# Nanobody replacements against an SbsA Ig-like domain

Our target was the SbsA Ig-like domain-containing protein from Spirosoma telluris.

Target sequence: MIGMAPFENGAQSVSTSTSVVTLRFSQKMDTRYYSFGKGPLGIESMARVKRLLGFSEDAKSFSFELEVKPNQRCQLMIGSSFRNENGDRLKPYLIDFKTID

Starting nanobody, numbered sequentially: QVQLQESGGGLVQAGGSLTLSCAVSGLTLSDYNMGWFRQAPGKEREFVAAITYIGGRTYYTDSVKGRFTISRDNAKNTVFLQMNSLKPEDTAVYYCAADASYSSDPYSIEENADYWGQGTQVTVSS

A model of the two together, with the target as the first chain:
Amino acid sequence: MIGMAPFENGAQSVSTSTSVVTLRFSQKMDTRYYSFGKGPLGIESMARVKRLLGFSEDAKSFSFELEVKPNQRCQLMIGSSFRNENGDRLKPYLIDFKTID
Amino acid sequence: QVQLQESGGGLVQAGGSLTLSCAVSGLTLSDYNMGWFRQAPGKEREFVAAITYIGGRTYYTDSVKGRFTISRDNAKNTVFLQMNSLKPEDTAVYYCAADASYSSDPYSIEENADYWGQGTQVTVSS
């Protein structure tokens, strides 16, 4: 896992008009597997996946549509069902940010 | 407060049919994966069926494939389990569950489920 867009993880001023998030991986991923879950703050803070846009053609990125509540801390856990083509599982990655509006 | 309430259980003879309902309040059904689980006396709870909120994909444990059908009605905020060709081994308390996570592995719902119902008894006599 090498990054995400359109905002940095930990951002404090994310607009609720942000709707598509892209995850970037350092390796080619197995496109059969994905998982999203709640973070340590629980379901009340969970950003919700509304639609899967899927893996890129090179299988090094994954995009999805997100729904967030305004003016609060939001979390989404990127889970270990994600894995590379060798079956090496992603270490769970917590997306953690704050929204404005 | 979130509540999941199962209904439609009862006593039925082998070969018969039942429809279970799970009425949901306090959440929007279209934002959750929904599952049915069952627990026979002295056994651990086991996965029966699931329906995902994205794409509406359905999954079943092998022993019920072709006999059970999960569905949802988002307007009524209700999930159903149609059970046909019932067998005595289907005897159990049936639970519905709601899971806000989303995974390519639907069998993980039990570990990730946020809300559970109280259960409804299904008894299939020979």

Every structure and outcome here is a model's prediction, not an experimental finding.

## Ser104→Gly/Asp114→Glu

We began in the binder's CDR3. Ser104 lay against target Tyr33 and Tyr34, hydrogen-bonding to the Tyr34 backbone through both side chain and backbone. Asp114 formed a salt bridge with target Lys38 and touched Ile43.

Following these replacements, predicted binding was far worse, so the starting design remained the current lead. No reliable pose emerged. Glycine removes a hydroxyl and glutamate shifts a charge outward, and either could have mattered.

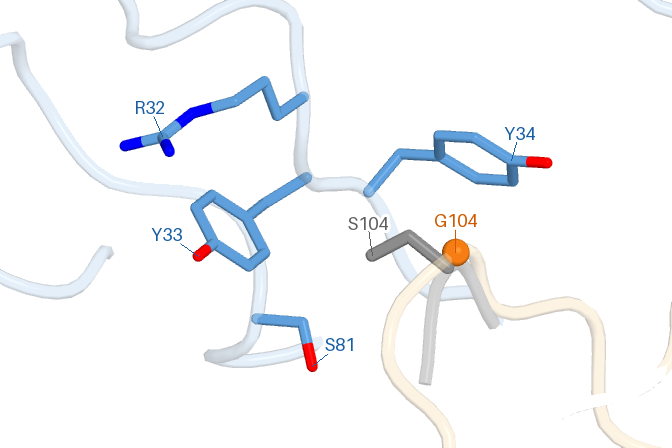
Ser104→Gly near target Tyr33 and Tyr34, with the old side chain gray, the new orange and target residues blue. Only one of the repeated predictions is pictured each time, with dashes for its possible hydrogen bonds; the description keeps to bonds found in a majority of the models.

## Tyr102→Glu

Tyr102, also in CDR3, rested on target Tyr34 and Leu52 and bonded backbone to backbone with Phe36.

We looked at glutamate here, and the predicted call was greatly enhanced binding, making this the current lead. Glu102 kept those contacts, added packing on Phe36 and hydrogen-bonded to Tyr34, as did binder Arg57. The new polar contacts may explain the gain.

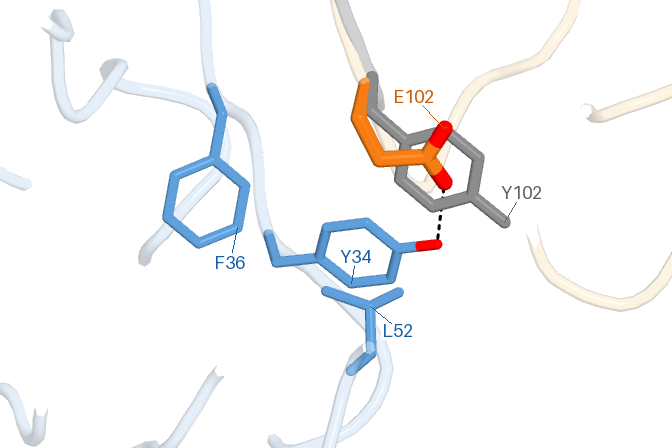
Tyr102→Glu with target Tyr34, Phe36 and Leu52.

## Asp31→Asn/Tyr53→Phe

In CDR1, Asp31 bonded through its backbone to target Arg48 and sat near the like-charged Glu67. In CDR2, Tyr53 hydrogen-bonded to the backbone of target Val49.

With this pair, the binder was expected to bind less tightly, and we kept the current lead. Asn31 retained the Arg48 bond, but Phe53 merely packed on Val49, and Glu102 lost its bond to Tyr34. Those losses perhaps outweighed any relief from charge repulsion.

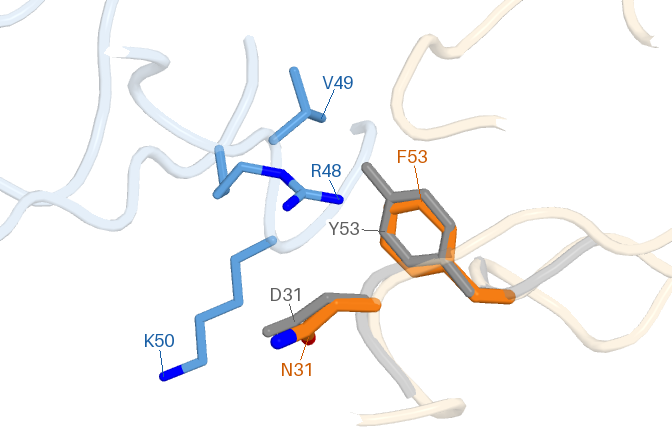
Asp31→Asn/Tyr53→Phe with target Arg48, Val49 and Lys50.

## Tyr32→Trp/Ser104→Ile

Binder Tyr32, in CDR1, leaned on target Ile43, while Ser104 held the Tyr34 backbone.

Against the current lead, the predicted advantage went to the lead by a wide margin. The design could not be placed with confidence. Both replacements added bulk and removed a hydroxyl, so we could not single out either.

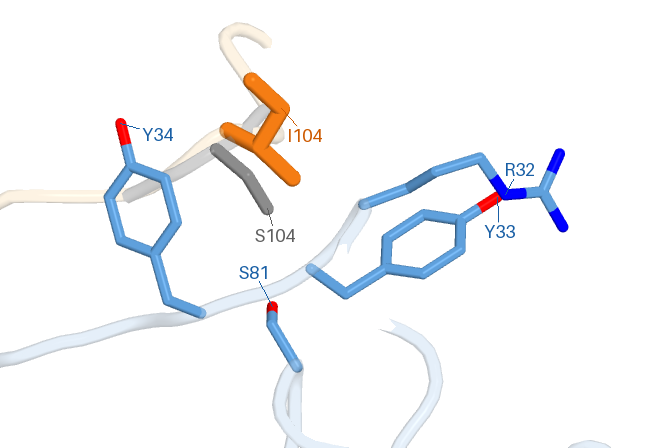
Ser104→Ile with target Arg32, Tyr33 and Tyr34.

## Ser104→Leu

This design changed only the serine nestled against target Tyr33 and Tyr34.

Following the replacement, the target was predicted to be bound far more weakly, and leucine was dropped. Again there was no dependable pose, this time traceable to position 104. The site probably needs a small side chain that can hydrogen-bond to the target's backbone.

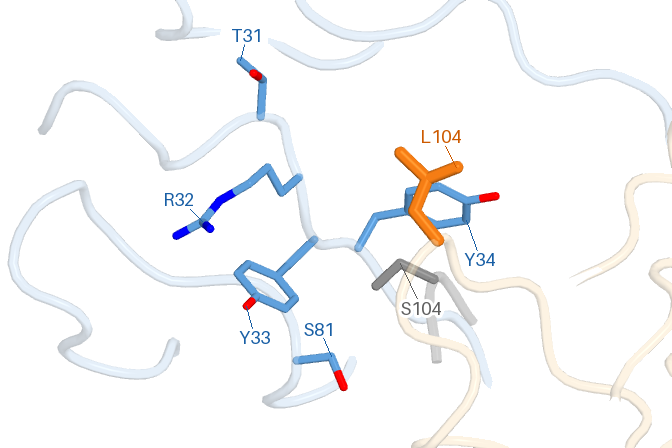
Ser104→Leu with target Tyr33, Tyr34 and Ser81.

## Ser103→Leu

Next door, binder Ser103 touched target Ser35.

When we looked at leucine here, the predicted call was sharply reduced binding, and the current lead stood. Leu103 still touched Ser35, so the contacts did not explain the drop. A greasy side chain may simply suit this polar spot poorly.

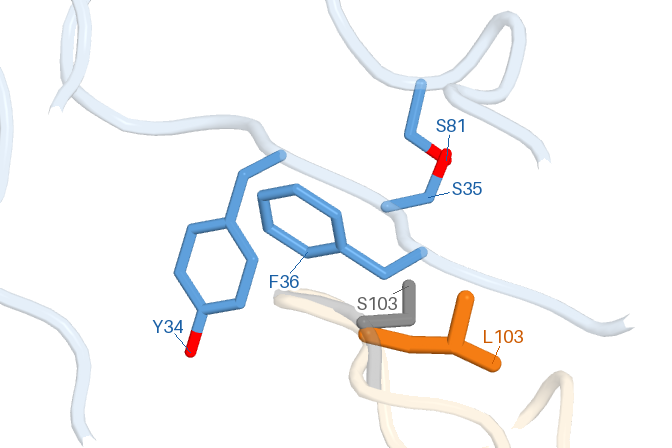
Ser103→Leu with target Ser35 and Ser81.

## Glu102→Leu/Tyr115→Phe

Glu102 hydrogen-bonded to target Tyr34 and the Phe36 backbone, packing on both residues and Leu52. Tyr115, ending CDR3, only grazed target Ile43.

With these replacements, the binder was expected to bind about as tightly, so the current lead stayed. Leu102 kept the backbone bond and packed on Phe36, Val49 and Leu52, while Phe115 settled onto Ile43. Hydrophobic packing may have offset the lost Tyr34 bonds and Ser103's lost contact with Ser35.

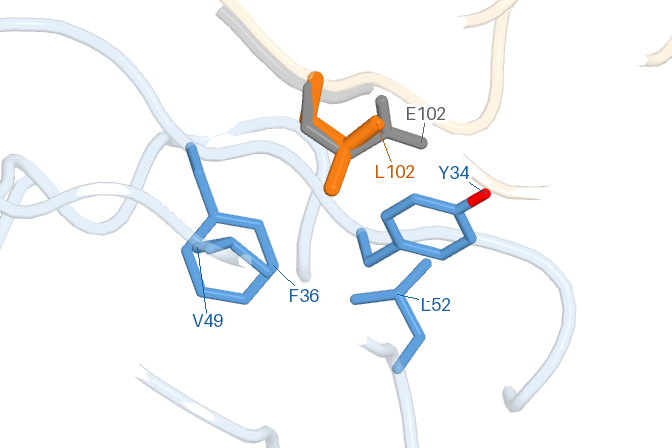
Glu102→Leu with target Tyr34, Phe36, Val49 and Leu52.

## Thr52→Arg/Ser103→Asp

Binder Thr52, in CDR2, had no lasting target contact, and Ser103 rested on target Ser35.

In predicted binding, the advantage went to the variant, which became the current lead. Asp103 hydrogen-bonded to target Ser35 and Ser81, although binder Arg57 let go of Tyr34. A carboxylate suits serine hydroxyls, and Arg52 found no steady partner, but this pair could not apportion the credit.

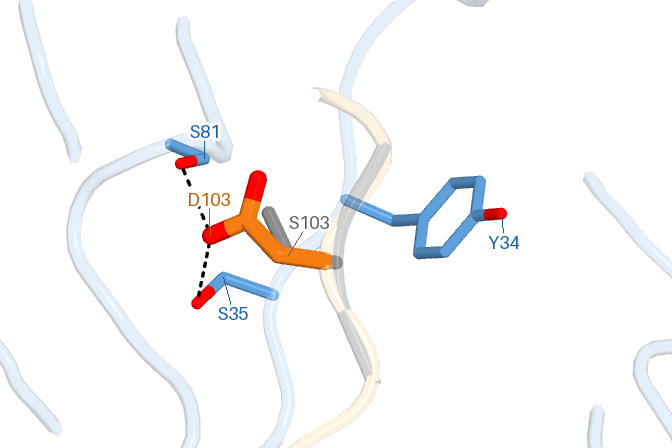
Ser103→Asp with target Ser35 and Ser81.

## Ser104→Leu/Tyr115→Lys

Ser104 still gripped the backbone of target Tyr34, and Tyr115 now packed on target Ile43.

Following these replacements, modelled binding fell far below that of the current lead, which we retained. No convincing pose appeared. Leu104 alone had done the same, so we learned little about Lys115.

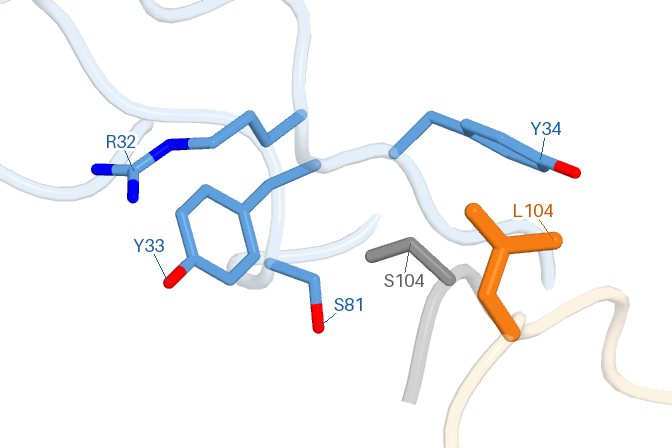
Ser104→Leu with target Arg32, Tyr33 and Tyr34.

## Tyr53→Asp/Asp103→Met

Tyr53 bonded to the backbone of target Val49, and Asp103 to target Ser35 and Ser81.

We looked at this pair, and the predicted call was much weaker binding, leaving the current lead in place. The pose was uncertain. Aspartate may be too short to reach Val49, and methionine is a poor partner for hydroxyls.

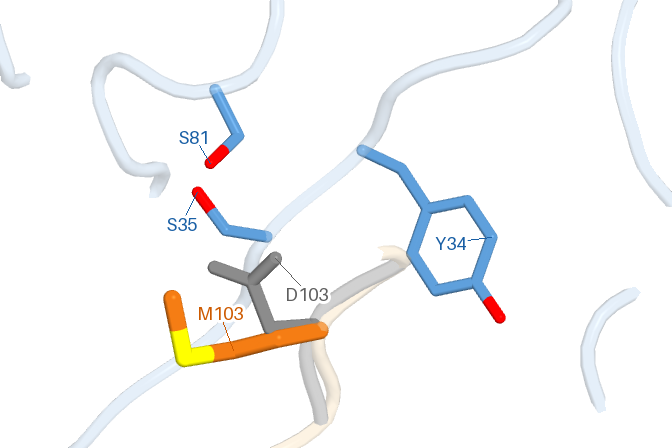
Asp103→Met with target Tyr34, Ser35 and Ser81.

## Asp31→Gln/Tyr32→Trp

Asp31 now formed a salt bridge with target Lys50, besides bonding to Arg48 and lying near Glu67. Tyr32 packed on target Ile43.

With both replaced, the binder was expected to bind about as tightly, and neither was carried forward. Gln31 kept the Arg48 bond but shed both attraction and repulsion, which perhaps cancelled. Trp32 stayed on Ile43, while binder Ala100 left it and Glu102 left target Tyr34. Tryptophan's tolerance here pointed to Ile104 as the earlier problem.

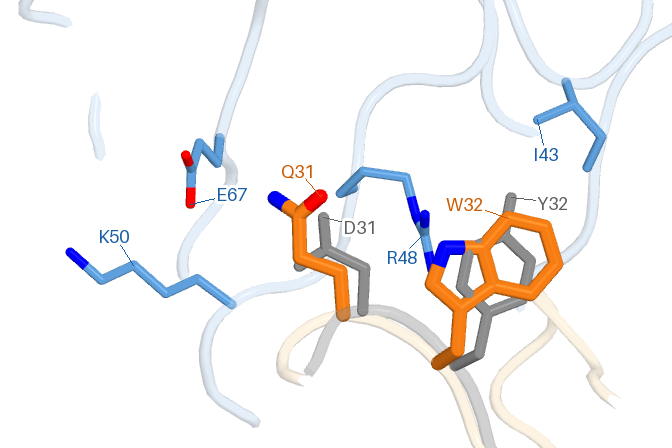
Asp31→Gln/Tyr32→Trp with target Ile43, Arg48, Lys50 and Glu67.

## Ser104→Met/Asp114→Val

Ser104 sat on target Tyr33 and Tyr34, while Asp114 paired with target Lys38 and touched Ile43.

Compared for predicted binding, the current lead won by far and stayed. The variant had no trustworthy pose. Methionine lacks serine's hydroxyl and valine cannot form a salt bridge, so either might have been responsible.

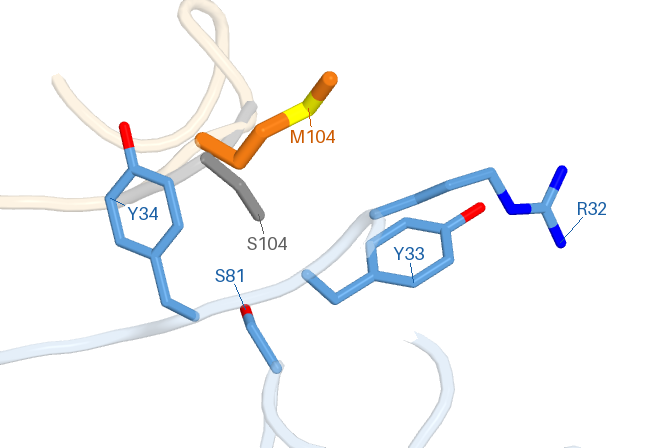
Ser104→Met with target Tyr33, Tyr34 and Ser81.

## Ile54→Tyr/Asp103→Ser

Ile54, in CDR2, lay along the target strand from Val49 to Leu52. Asp103 bonded to target Ser35 and Ser81.

Following these replacements, the target was predicted to be bound far worse, and both were discarded. Tyr54 bonded to the Leu52 backbone but left Val49 and Lys50, and Ser103 lacked aspartate's hydrogen bonds. Binder Asp31 and Ala100 also lost their links to target Lys50 and Arg48, respectively. The larger ring may have disturbed the fit along the strand.

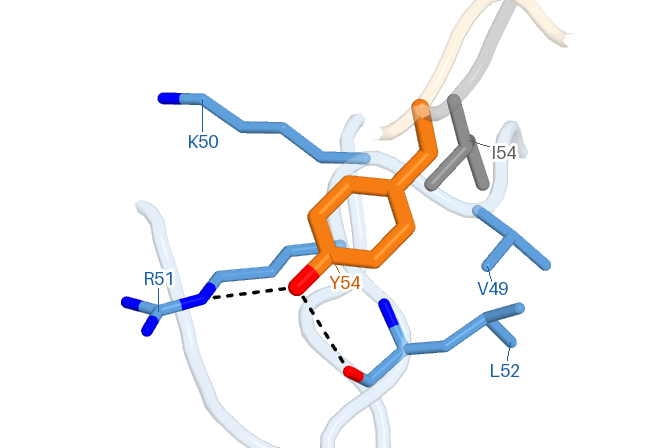
Ile54→Tyr with target Val49, Lys50, Arg51 and Leu52.

## Ser101→Trp

Ser101, in CDR3, just brushed target Phe36, Gly37 and Met46.

We looked at tryptophan, and the predicted call was greatly reduced binding, so the current lead held. Trp101 packed on Phe36 and Gly37, which did not account for the loss. The ring may be too bulky beside this loop.

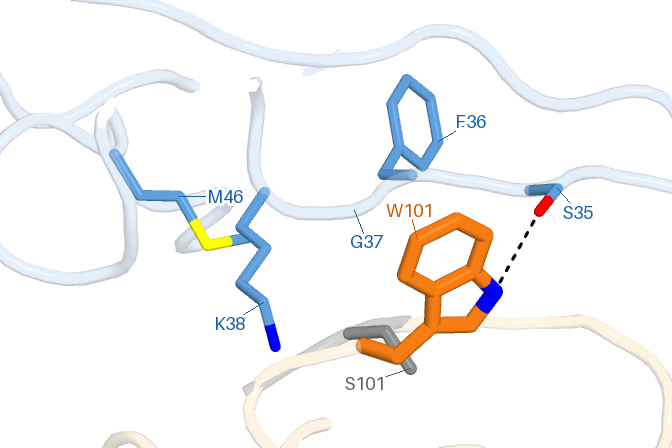
Ser101→Trp with target Phe36, Gly37 and Met46.

## Asp103→Gly

This design removed the side chain bonding to target Ser35 and Ser81.

With glycine, the binder was expected to bind less tightly, and we kept aspartate. Gly103 scarcely reached Tyr34 and Ser35, and neighboring Glu102 stopped packing on target Tyr34 and Phe36. Asp103 thus seemed to contribute directly and perhaps to steady the loop.

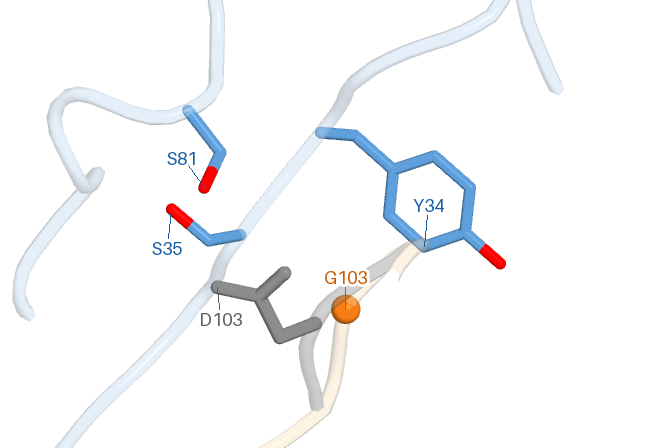
Asp103→Gly with target Tyr34, Ser35 and Ser81.

## Ser101→Asn/Glu102→Tyr

Ser101 skimmed target Phe36, Gly37 and Met46. Glu102 packed on target Tyr34 and Phe36 and bonded to the Phe36 backbone.

Against the current lead, the predicted advantage went to the variant, which took its place. Asn101 packed on Gly37 and hydrogen-bonded to the backbone of target Lys38. Tyr102 kept the backbone bond and rested on Tyr34 and Leu52. Target Arg48 gained contacts with binder Asp31 and Tyr32 but lost its bond to Ala100. Asparagine's amide plausibly helped, although it was never tested alone, and the preference at 102 may depend on its neighbors.

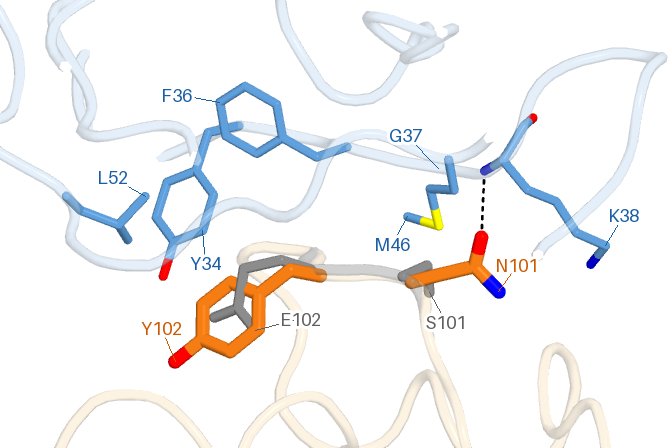
Ser101→Asn/Glu102→Tyr with target Tyr34, Gly37, Lys38 and Leu52.

## What this target wants

The best design carried Thr52→Arg/Ser101→Asn/Ser103→Asp, with tyrosine restored at 102. It was predicted to bind far better than the start, with a confidently modelled interface.

Final sequence: QVQLQESGGGLVQAGGSLTLSCAVSGLTLSDYNMGWFRQAPGKEREFVAAIRYIGGRTYYTDSVKGRFTISRDNAKNTVFLQMNSLKPEDTAVYYCAADANYDSDPYSIEENADYWGQGTQVTVSS

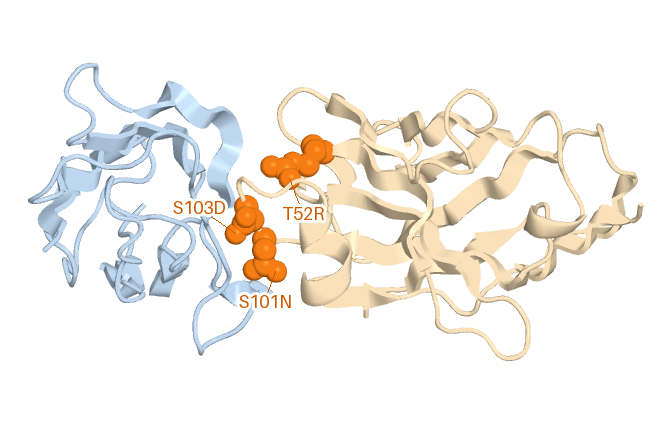
The final complex, with target pale blue, binder pale orange and side chains differing from the start as orange spheres.

So, the predictions favor a CDR3 that hydrogen-bonds along the target loop from Tyr33 to Lys38. That means serine at binder position 104, aspartate at 103 facing target Ser35 and Ser81, and probably a modest polar residue such as asparagine at 101. Position 102 was more flexible, with tyrosine, glutamate and leucine all keeping the backbone bond to target Phe36.

Around this core, the predictions favor keeping binder Tyr53 and Ile54 on the target strand from Val49 to Leu52, Asp114 beside target Lys38, and an aromatic residue at 115 against target Ile43, though these were only changed in pairs. Binder Asp31 and Tyr32 met target Arg48 but tolerated joint replacement by glutamine and tryptophan. The predictions argue most clearly against bulky hydrophobic side chains at 101, 103 and 104.